The target was bacterial dodecin: MHATNANKHQDVIRIVASSTKSFDDAVRNGISQILQGPHHDNLRFTNYEVVGFQGTIKHDDNKCEVMLFQVVMEAAGDHIQQPT

The starting antibody Fv had heavy (H:) and light (L:) chains, each numbered sequentially: VH: EVQLLESGGGLVQPGGSLRLSCAASGFTFSSNDMSWVRQAPGKGLEWVSSIYYHRGYTYYADSVKGRFTISRDNSKNTLYLQMNSLRAEDTAVYYCAREFDELNWIKQEDPVWGQGTTVTVSS VL: QAVLTQPASLSASPGASASLTCTLRSGINVGNYYIYWYQQKPGSPPQYLLRYLLDFNKQQGSGVPSRFSGSKDASANAGILLISGLQSEDEADYYCMILDNSKSVFGGGTKLTVL

Modelled complex:
């Protein structure tokens, strides 16, 4: 189902996506995950916003490092007009 | 102490309507994502609808889309589910739940469920 | 096909371990999702147990004993709830759940019997 913007006939989905490499890669992973979900057949996605950046730190005796880059995204899709 | 208390269930005929309420206390309601989950007698859990606090987006299971409307009143700390065009297959216990806050993940508070309110759709 | 598949029942002895599986359908990679686990006893609402993405990104529910743990089997495309040192009070229904692009999806549940 839809989160609706009453003025634009768009649906918005929320995507939580991760990467061990970078936030850029997490964004790309998030966009590619659209094809795995139920929305890709009915919607054409054109825009996104990253609404949250987060991740996981590993802190051991010798170093403190980022282990996971995670983004929370909102992607906007227009309904695909089906020929009849 | 976090509490969620559902009300508004009852017996209704097919095609009828009910409005469920969920009174929330013990947390900042306006900054939390909320959902409804139902369980038919002897069956598993089925997600019904969610409402996010960021931008107020709402989402529905395909089985209820177009018939049910989730809403909230932050001034009353209350979540609602308006159920229209009810069918026998909507018969279930309806739970109100507070979901994880994906946007404030450092303050990770557990999901919490209410006790449920029973909806029976029967002739 | 169902998005999440759980076996309908599982039995195990007190003191043993139980491994509950939650298999994602083809086309959905378990590595991309938090797997949430809930316990439900008769007459009660479900209670949150834990969620698992990776060993370094997971969360145990408040008050949930450490003998409950999450993991994944990538080759089976499945989330796993491990319950070690089984006790009689662990007899319950167990549900897995994922958040798939704004929609929550539950598995069908596994009834765990401790005998």
């Amino acid at each position: 189902m839809h989160a609706t913007n009453a003025n634009k006939h768009q649906d918005v989905i929320r995507i939580v996506a991760s990467s061990t490499k970078s936030f850029d890669d997490a964004v790309r992973n998030g966009i590619s995950q659209i094809l795995q979900g139920p929305h890709h057949d009915n919607l054409r996605f054109t825009n996104y916003e990253v609404v949250g950046f987060q991740g996981t730190i590993k802190h051991d005796d010798n170093k403190c490092e980022v282990m996971l880059f995670q983004v929370v995204m909102e992607a906007a899709g227009d309904h695909i007009q089906q020929p009849t | 102490e976090v509490q969620l208390l559902e009300s508004g269930g009852g017996l209704v005929q097919p095609g009828g309507s009910l409005r469920l309420s969920c009174a929330a206390s013990g947390f900042t309601f306006s900054s939390n994502d909320m959902s409804w989950v139902r369980q038919a007698p002897g069956k598993g859990l089925e997600w019904v609808s969610s409402i996010y606090y960021h931008r107020g987006y709402t989402y529905y299971a395909d089985s209820v889309k177009g018939r049910f409307t989730i809403s909230r009143d932050n001034s009353k700390n209350t979540l609602y589910l308006q159920m229209n065009s009810l069918r026998a297959e909507d018969t279930a216990v309806y739970y109100c739940a507070r979901e994880f806050d994906e946007l404030n993940w450092i303050k990770q508070e557990d999901p919490v469920w209410g006790q449920g309110t029973t909806v029976t759709v029967s002739s | 096909q169902a998005v999440l598949t759980q076996p309908a029942s599982l039995s195990a002895s007190p003191g043993a371990s139980a491994s509950l599986t939650c298999t994602l359908r083809s086309g959905i990679n378990v590595g991309n999702y938090y797997i949430y686990w809930y316990q439900q006893k008769p007459g009660s609402p479900p209670q949150y147990l834990l969620r698992y993405l990776l060993d370094f990104n997971k969360q145990q529910g408040s008050g949930v004993p450490s003998r409950f743990s999450g993991s994944k089997d990538a080759s089976a495309n499945a989330g796993i709830l491990l319950i070690s040192g089984l006790q009689s009070e662990d007899e319950a229904d167990y549900y897995c759940m994922i958040l798939d692009n704004s929609k929550s999806v539950f598995g069908g549940g596994t009834k765990l019997t401790v005998l």

All structures and binding effects described here, however plausible, were computed rather than measured.

The first design, H:E102->M, had about the same computed binding as the starting Fv. In CDR-H3, the glutamate had formed a salt bridge with target R14, lain against target V16 and hydrogen-bonded through its backbone to target Q54. Methionine kept only the V16 contact, while L:Y34 gained packing against target Q70. Nonpolar contact may have offset the lost polar interactions. The starting Fv remained the working design.

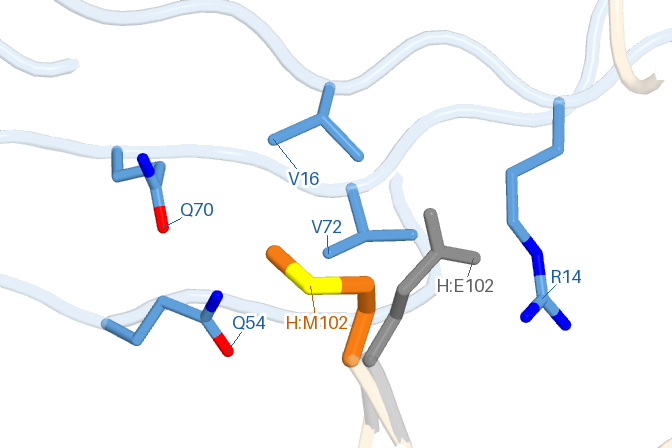
H:E102->M beside target R14, V16 and Q54, with the old side chain in gray, the new one in orange and target residues in blue. Throughout, dashed lines are the polar contacts of just the one model drawn; the discussion ignores those that don't recur across predictions.

With L:N101->Q, engagement with the target was predicted to be enhanced. This CDR-L3 residue retained its contact with target I13 and its backbone hydrogen bond to target H39. Glutamine also reached target P38 and hydrogen-bonded to the backbone of target Q33, probably because its extra methylene carried the amide as far as that helix. This became the working design.

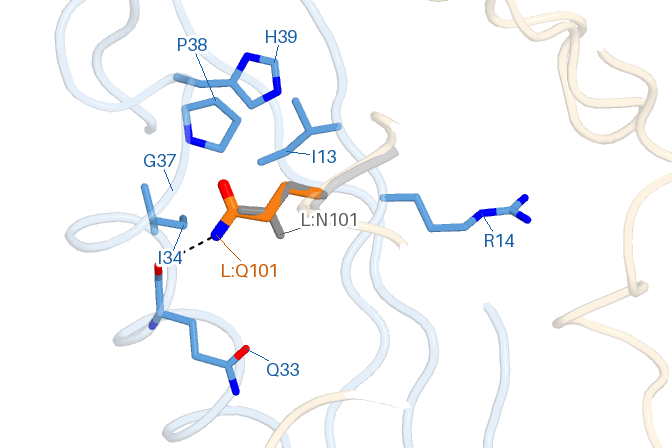
L:N101->Q with target I13, Q33, P38 and H39.

Following H:Y52->V, the modelled complex showed impaired binding. The CDR-H2 tyrosine had rested against target R14, which valine only grazed. An aromatic ring offers arginine a broad face that a short, branched side chain presumably could not replace. The mutation was dropped.

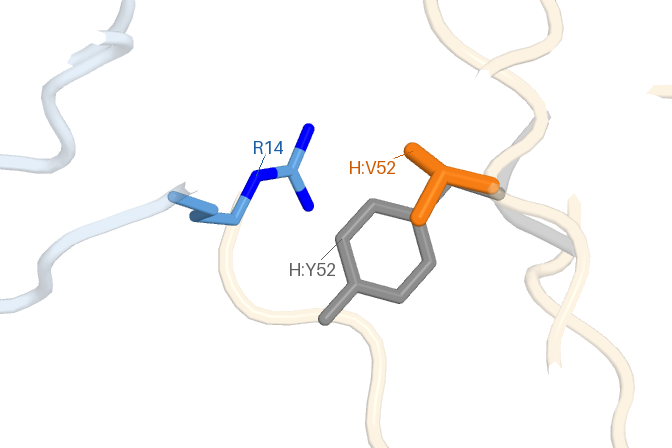
H:Y52->V beside target R14.

The predicted consequence of L:Q101->P was greatly weakened binding. Proline touched target I13, I15 and H39 but made neither of glutamine's hydrogen bonds. Elsewhere, H:H54 lost its hydrogen bond to target E74, H:E102 its salt bridge with target R14, and L:R25 its hydrogen bond to the backbone of target Q36. Proline lacks a backbone NH and restricts loop geometry, so it may have shifted the whole Fv. Glutamine was retained.

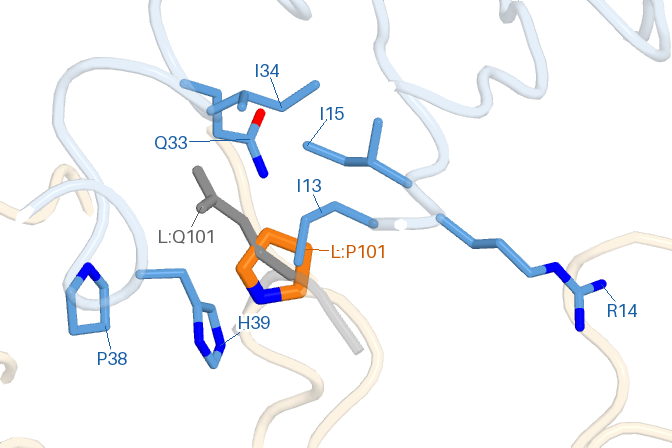
L:Q101->P with target I13, I15, Q33 and H39.

For H:R55->E/H:L103->F, the computed verdict was a severely impaired binder. H:R55 in CDR-H2 had formed salt bridges with target E49 and E74, and H:L103 in CDR-H3 had nestled among target R14, V51 and V72. The variant could not be placed reliably, leaving its contacts unknown. Charge repulsion and crowding by the larger ring were both plausible, but their effects could not be separated. Neither mutation was kept.

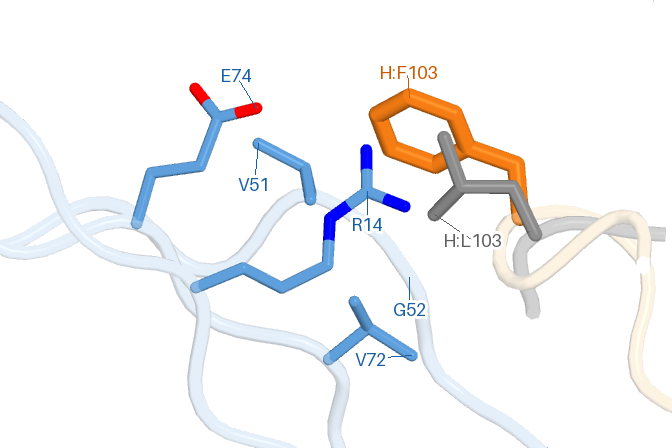
H:L103->F, with the variant overlaid on the earlier design's pose, near target R14, V51 and V72.

The finding for H:D33->E was that predicted binding deteriorated. Both acids formed a salt bridge from CDR-H1 to target R14, so the contacts did not explain the difference. The longer side chain may have paired less comfortably with the arginine. Aspartate stayed.

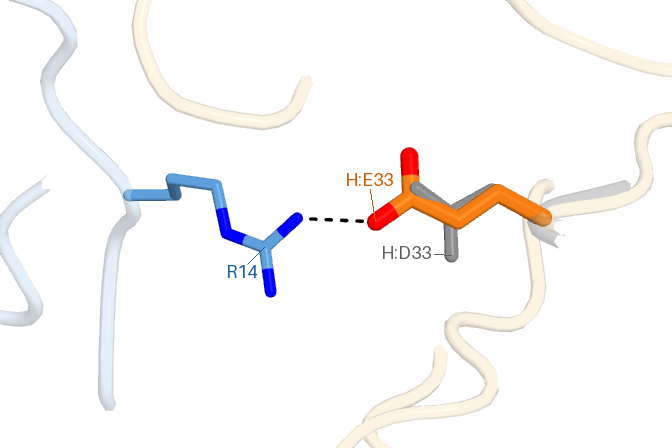
H:D33->E beside target R14.

Weaker binding was computed for L:Q101->S. Serine kept the contact with target I13 but gave up those with target Q33, P38 and H39, and L:R25 again lost its bond to the backbone of target Q36. Like asparagine, serine was apparently too short to reach Q33, suggesting that polarity alone was insufficient here. The working design was unchanged.

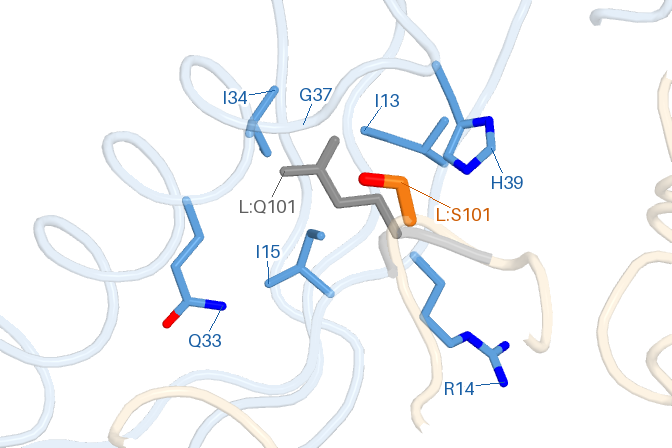
L:Q101->S with target I13, Q33 and H39.

Once the binder took on H:L103->D, its expected engagement with the target was severely impaired. No dependable binding arrangement emerged. Although aspartate might seem a natural partner for target R14, leucine had also covered target V51 and V72, and burying a carboxylate against those valines would probably be costly. Leucine was retained.

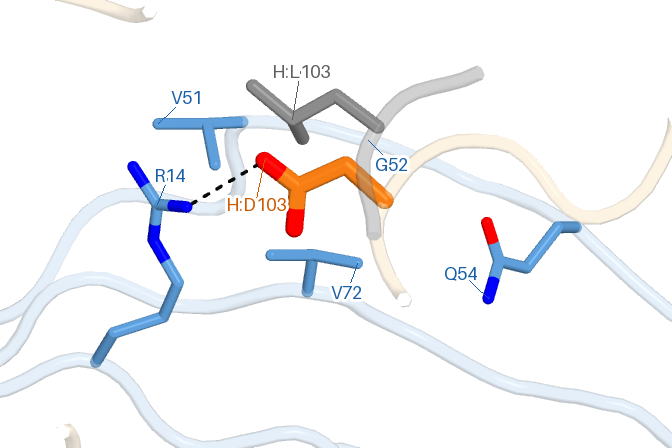
H:L103->D with target R14, V51 and V72.

Following H:W105->T, the complex showed improved predicted binding. The CDR-H3 tryptophan had leaned on target Q54, although the hydrogen bond it made there in the starting Fv was already absent from the working design. Threonine scarcely reached Q54. The contacts did not account for the gain, though the bulky indole may have been awkward to accommodate. The mutation joined L:N101->Q in the working design.

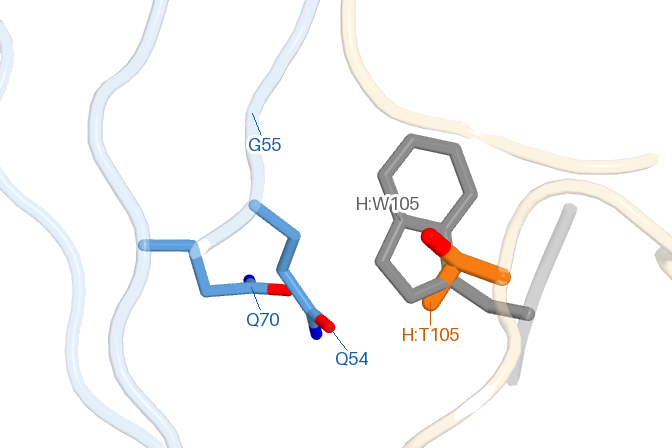
H:W105->T with target Q54, G55 and Q70.

The modelled consequence of L:Q101->P, now on the updated working design, was again greatly weakened binding. Proline lay against target I13 and I15, without the hydrogen bonds to target Q33 and H39. H:L103 also parted from target R14, and both L:R25 and L:I28 from target Q36. The recurrence of distant losses supported the idea that proline disturbed how the Fv sat, and it was discarded.

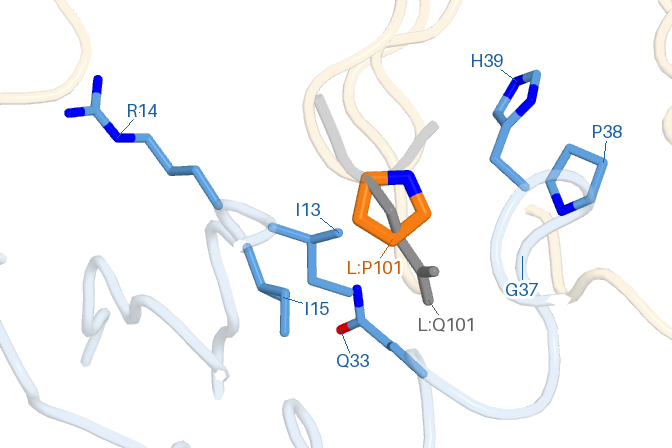
L:Q101->P with target I13, I15, Q33 and H39.

For L:K103->H, the predicted verdict was a roughly equivalent binder. The CDR-L3 lysine had only brushed target H39, whereas histidine packed against it and formed a hydrogen bond. However, L:Q101 lost its own backbone bond to H39, so one interaction may simply have replaced another. The mutation was not adopted.

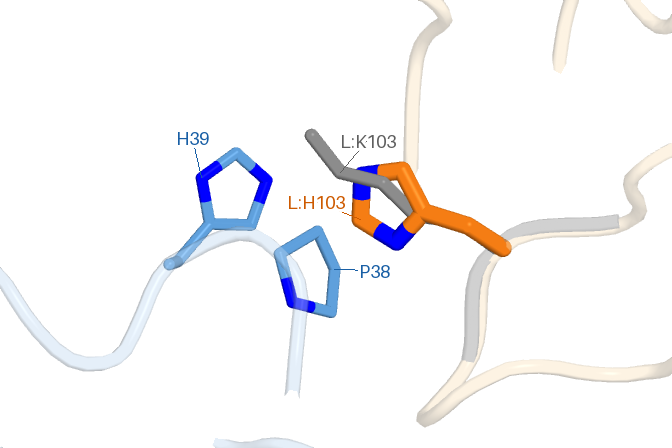
L:K103->H with target P38 and H39.

The result for L:N57->Q was that computed binding held steady. Either amide at this CDR-L2 position hydrogen-bonded to target T56 and lay against target L68, and with glutamine H:T105 gained contact with target Q54. Unlike at L:101, the extra methylene found no new partner. Asparagine remained in the working design.

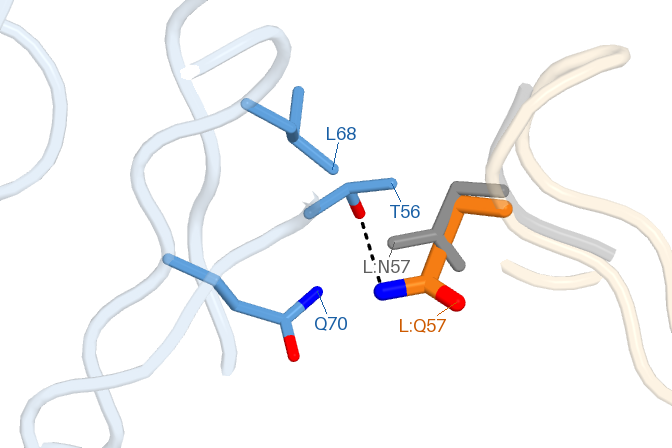
L:N57->Q with target T56, L68 and Q70.

Much weaker binding was computed for H:D33->A. Alanine lost the salt bridge with target R14 and made no consistent target contact. Also lost were the hydrogen bonds from H:H54 to target E74 and from L:R25 to target Q36, and the packing of H:Y59 against target V12. Together with the milder penalty for glutamate, this suggested that both charge and length mattered for anchoring R14. The mutation was rejected.

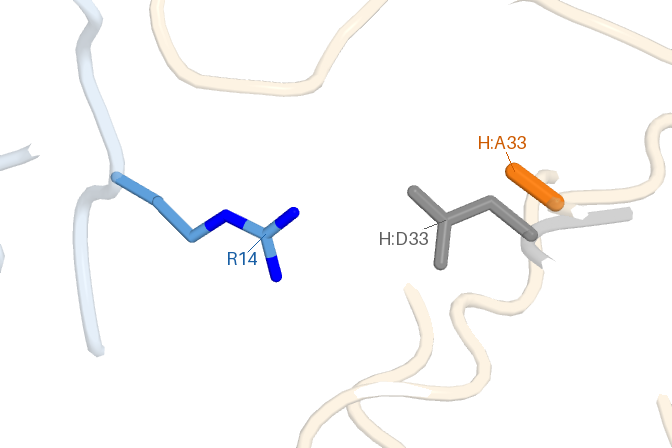
H:D33->A beside target R14.

With H:H54->K, engagement with the target was expected to be preserved. The CDR-H2 histidine had contacted target V51 and hydrogen-bonded to target E74, while lysine merely skimmed V51 and formed no salt bridge with E74. Contacts gained between H:T105 and target Q54 and between L:K103 and target P38 may have compensated, or the histidine may have contributed little. Histidine was kept.

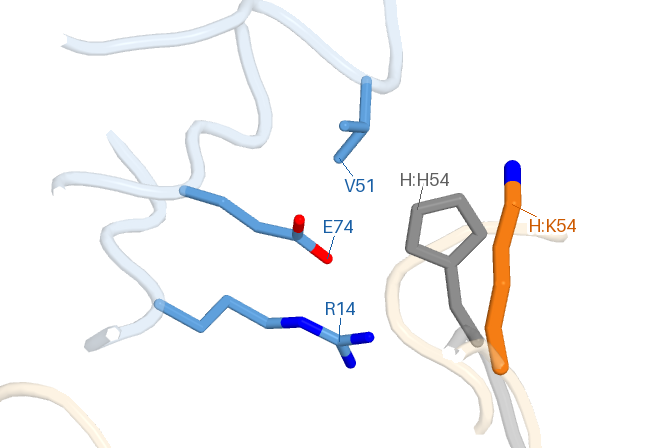
H:H54->K with target R14, V51 and E74.

Following H:Y52->F/L:K103->H, the modelled complex showed essentially unchanged binding. Phenylalanine rested on target R14 as tyrosine had, and histidine met target H39 more fully than lysine. Since the light-chain mutation had been neutral alone and valine at H:52 had been unfavorable, the ring seemed to matter more than its hydroxyl. Neither mutation was carried forward.

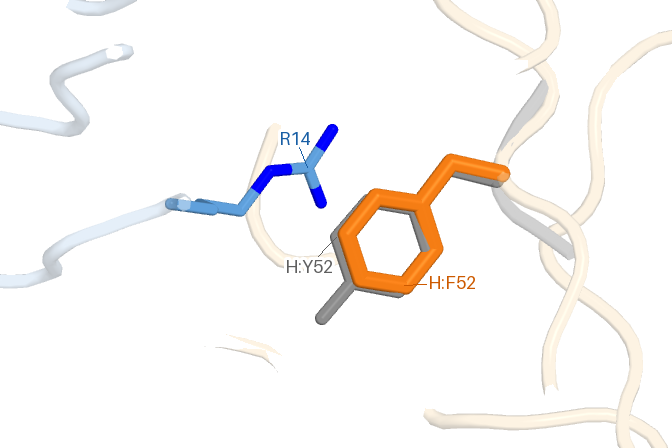
H:Y52->F beside target R14.

The predicted consequence of L:L53->H/L:N57->D was strengthened binding. In CDR-L2, leucine had made glancing contact with target S18, L68 and Q70, and histidine did so only with the first two. Aspartate packed against target T56 and L68 without asparagine's hydrogen bond to T56. Elsewhere, L:K103 gained packing against target P38 and H:Y59 lost packing against target V12. These changes offered no clear explanation, and neither mutation was tested alone. Both entered the working design.

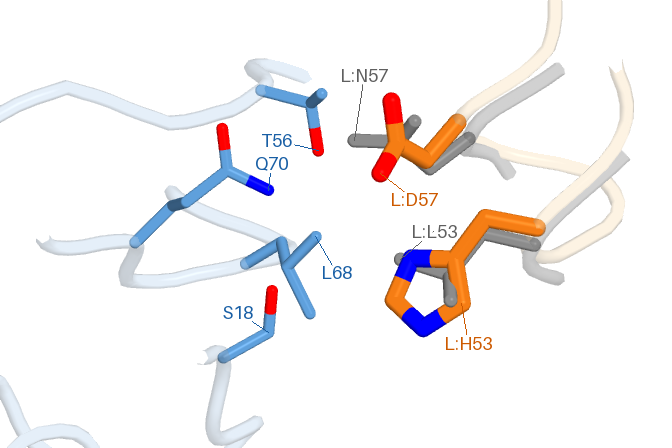
L:L53->H/L:N57->D with target S18, T56, L68 and Q70.

The best design overall carried H:W105->T/L:L53->H/L:N57->D/L:N101->Q and was predicted to bind far better than the starting Fv, through a confidently modelled interface: VH: EVQLLESGGGLVQPGGSLRLSCAASGFTFSSNDMSWVRQAPGKGLEWVSSIYYHRGYTYYADSVKGRFTISRDNSKNTLYLQMNSLRAEDTAVYYCAREFDELNTIKQEDPVWGQGTTVTVSS VL: QAVLTQPASLSASPGASASLTCTLRSGINVGNYYIYWYQQKPGSPPQYLLRYHLDFDKQQGSGVPSRFSGSKDASANAGILLISGLQSEDEADYYCMILDQSKSVFGGGTKLTVL

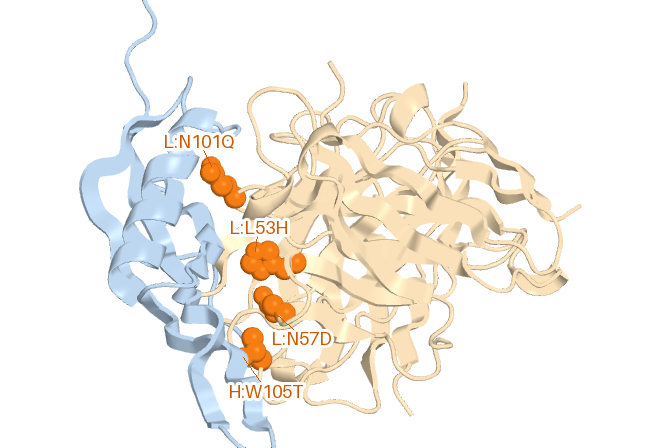
The whole final complex, with the target in pale blue, the binder in pale orange and side chains that differ from the start as orange spheres.

Overall, the predictions favored a binder that surrounded target R14 with a short acid at H:33, an aromatic ring at H:52 and leucine at H:103, which also covered target V51 and V72. In the light chain, they favored glutamine at L:101, long enough to bond to the backbone of target Q33 while contacting target I13, P38 and H39. Threonine was preferred to tryptophan at H:105, and L:H53 and L:D57 were favored as a pair. H:R55 complemented target E49 and E74, although its contribution was never isolated, and H:54, H:102 and L:103 each tolerated the one replacement tried. The predictions argued against lengthening or removing the acid at H:33, replacing the H:52 ring with a small side chain, placing an acid at H:103, combining H:R55->E with H:L103->F, and putting a shorter residue, above all proline, at L:101.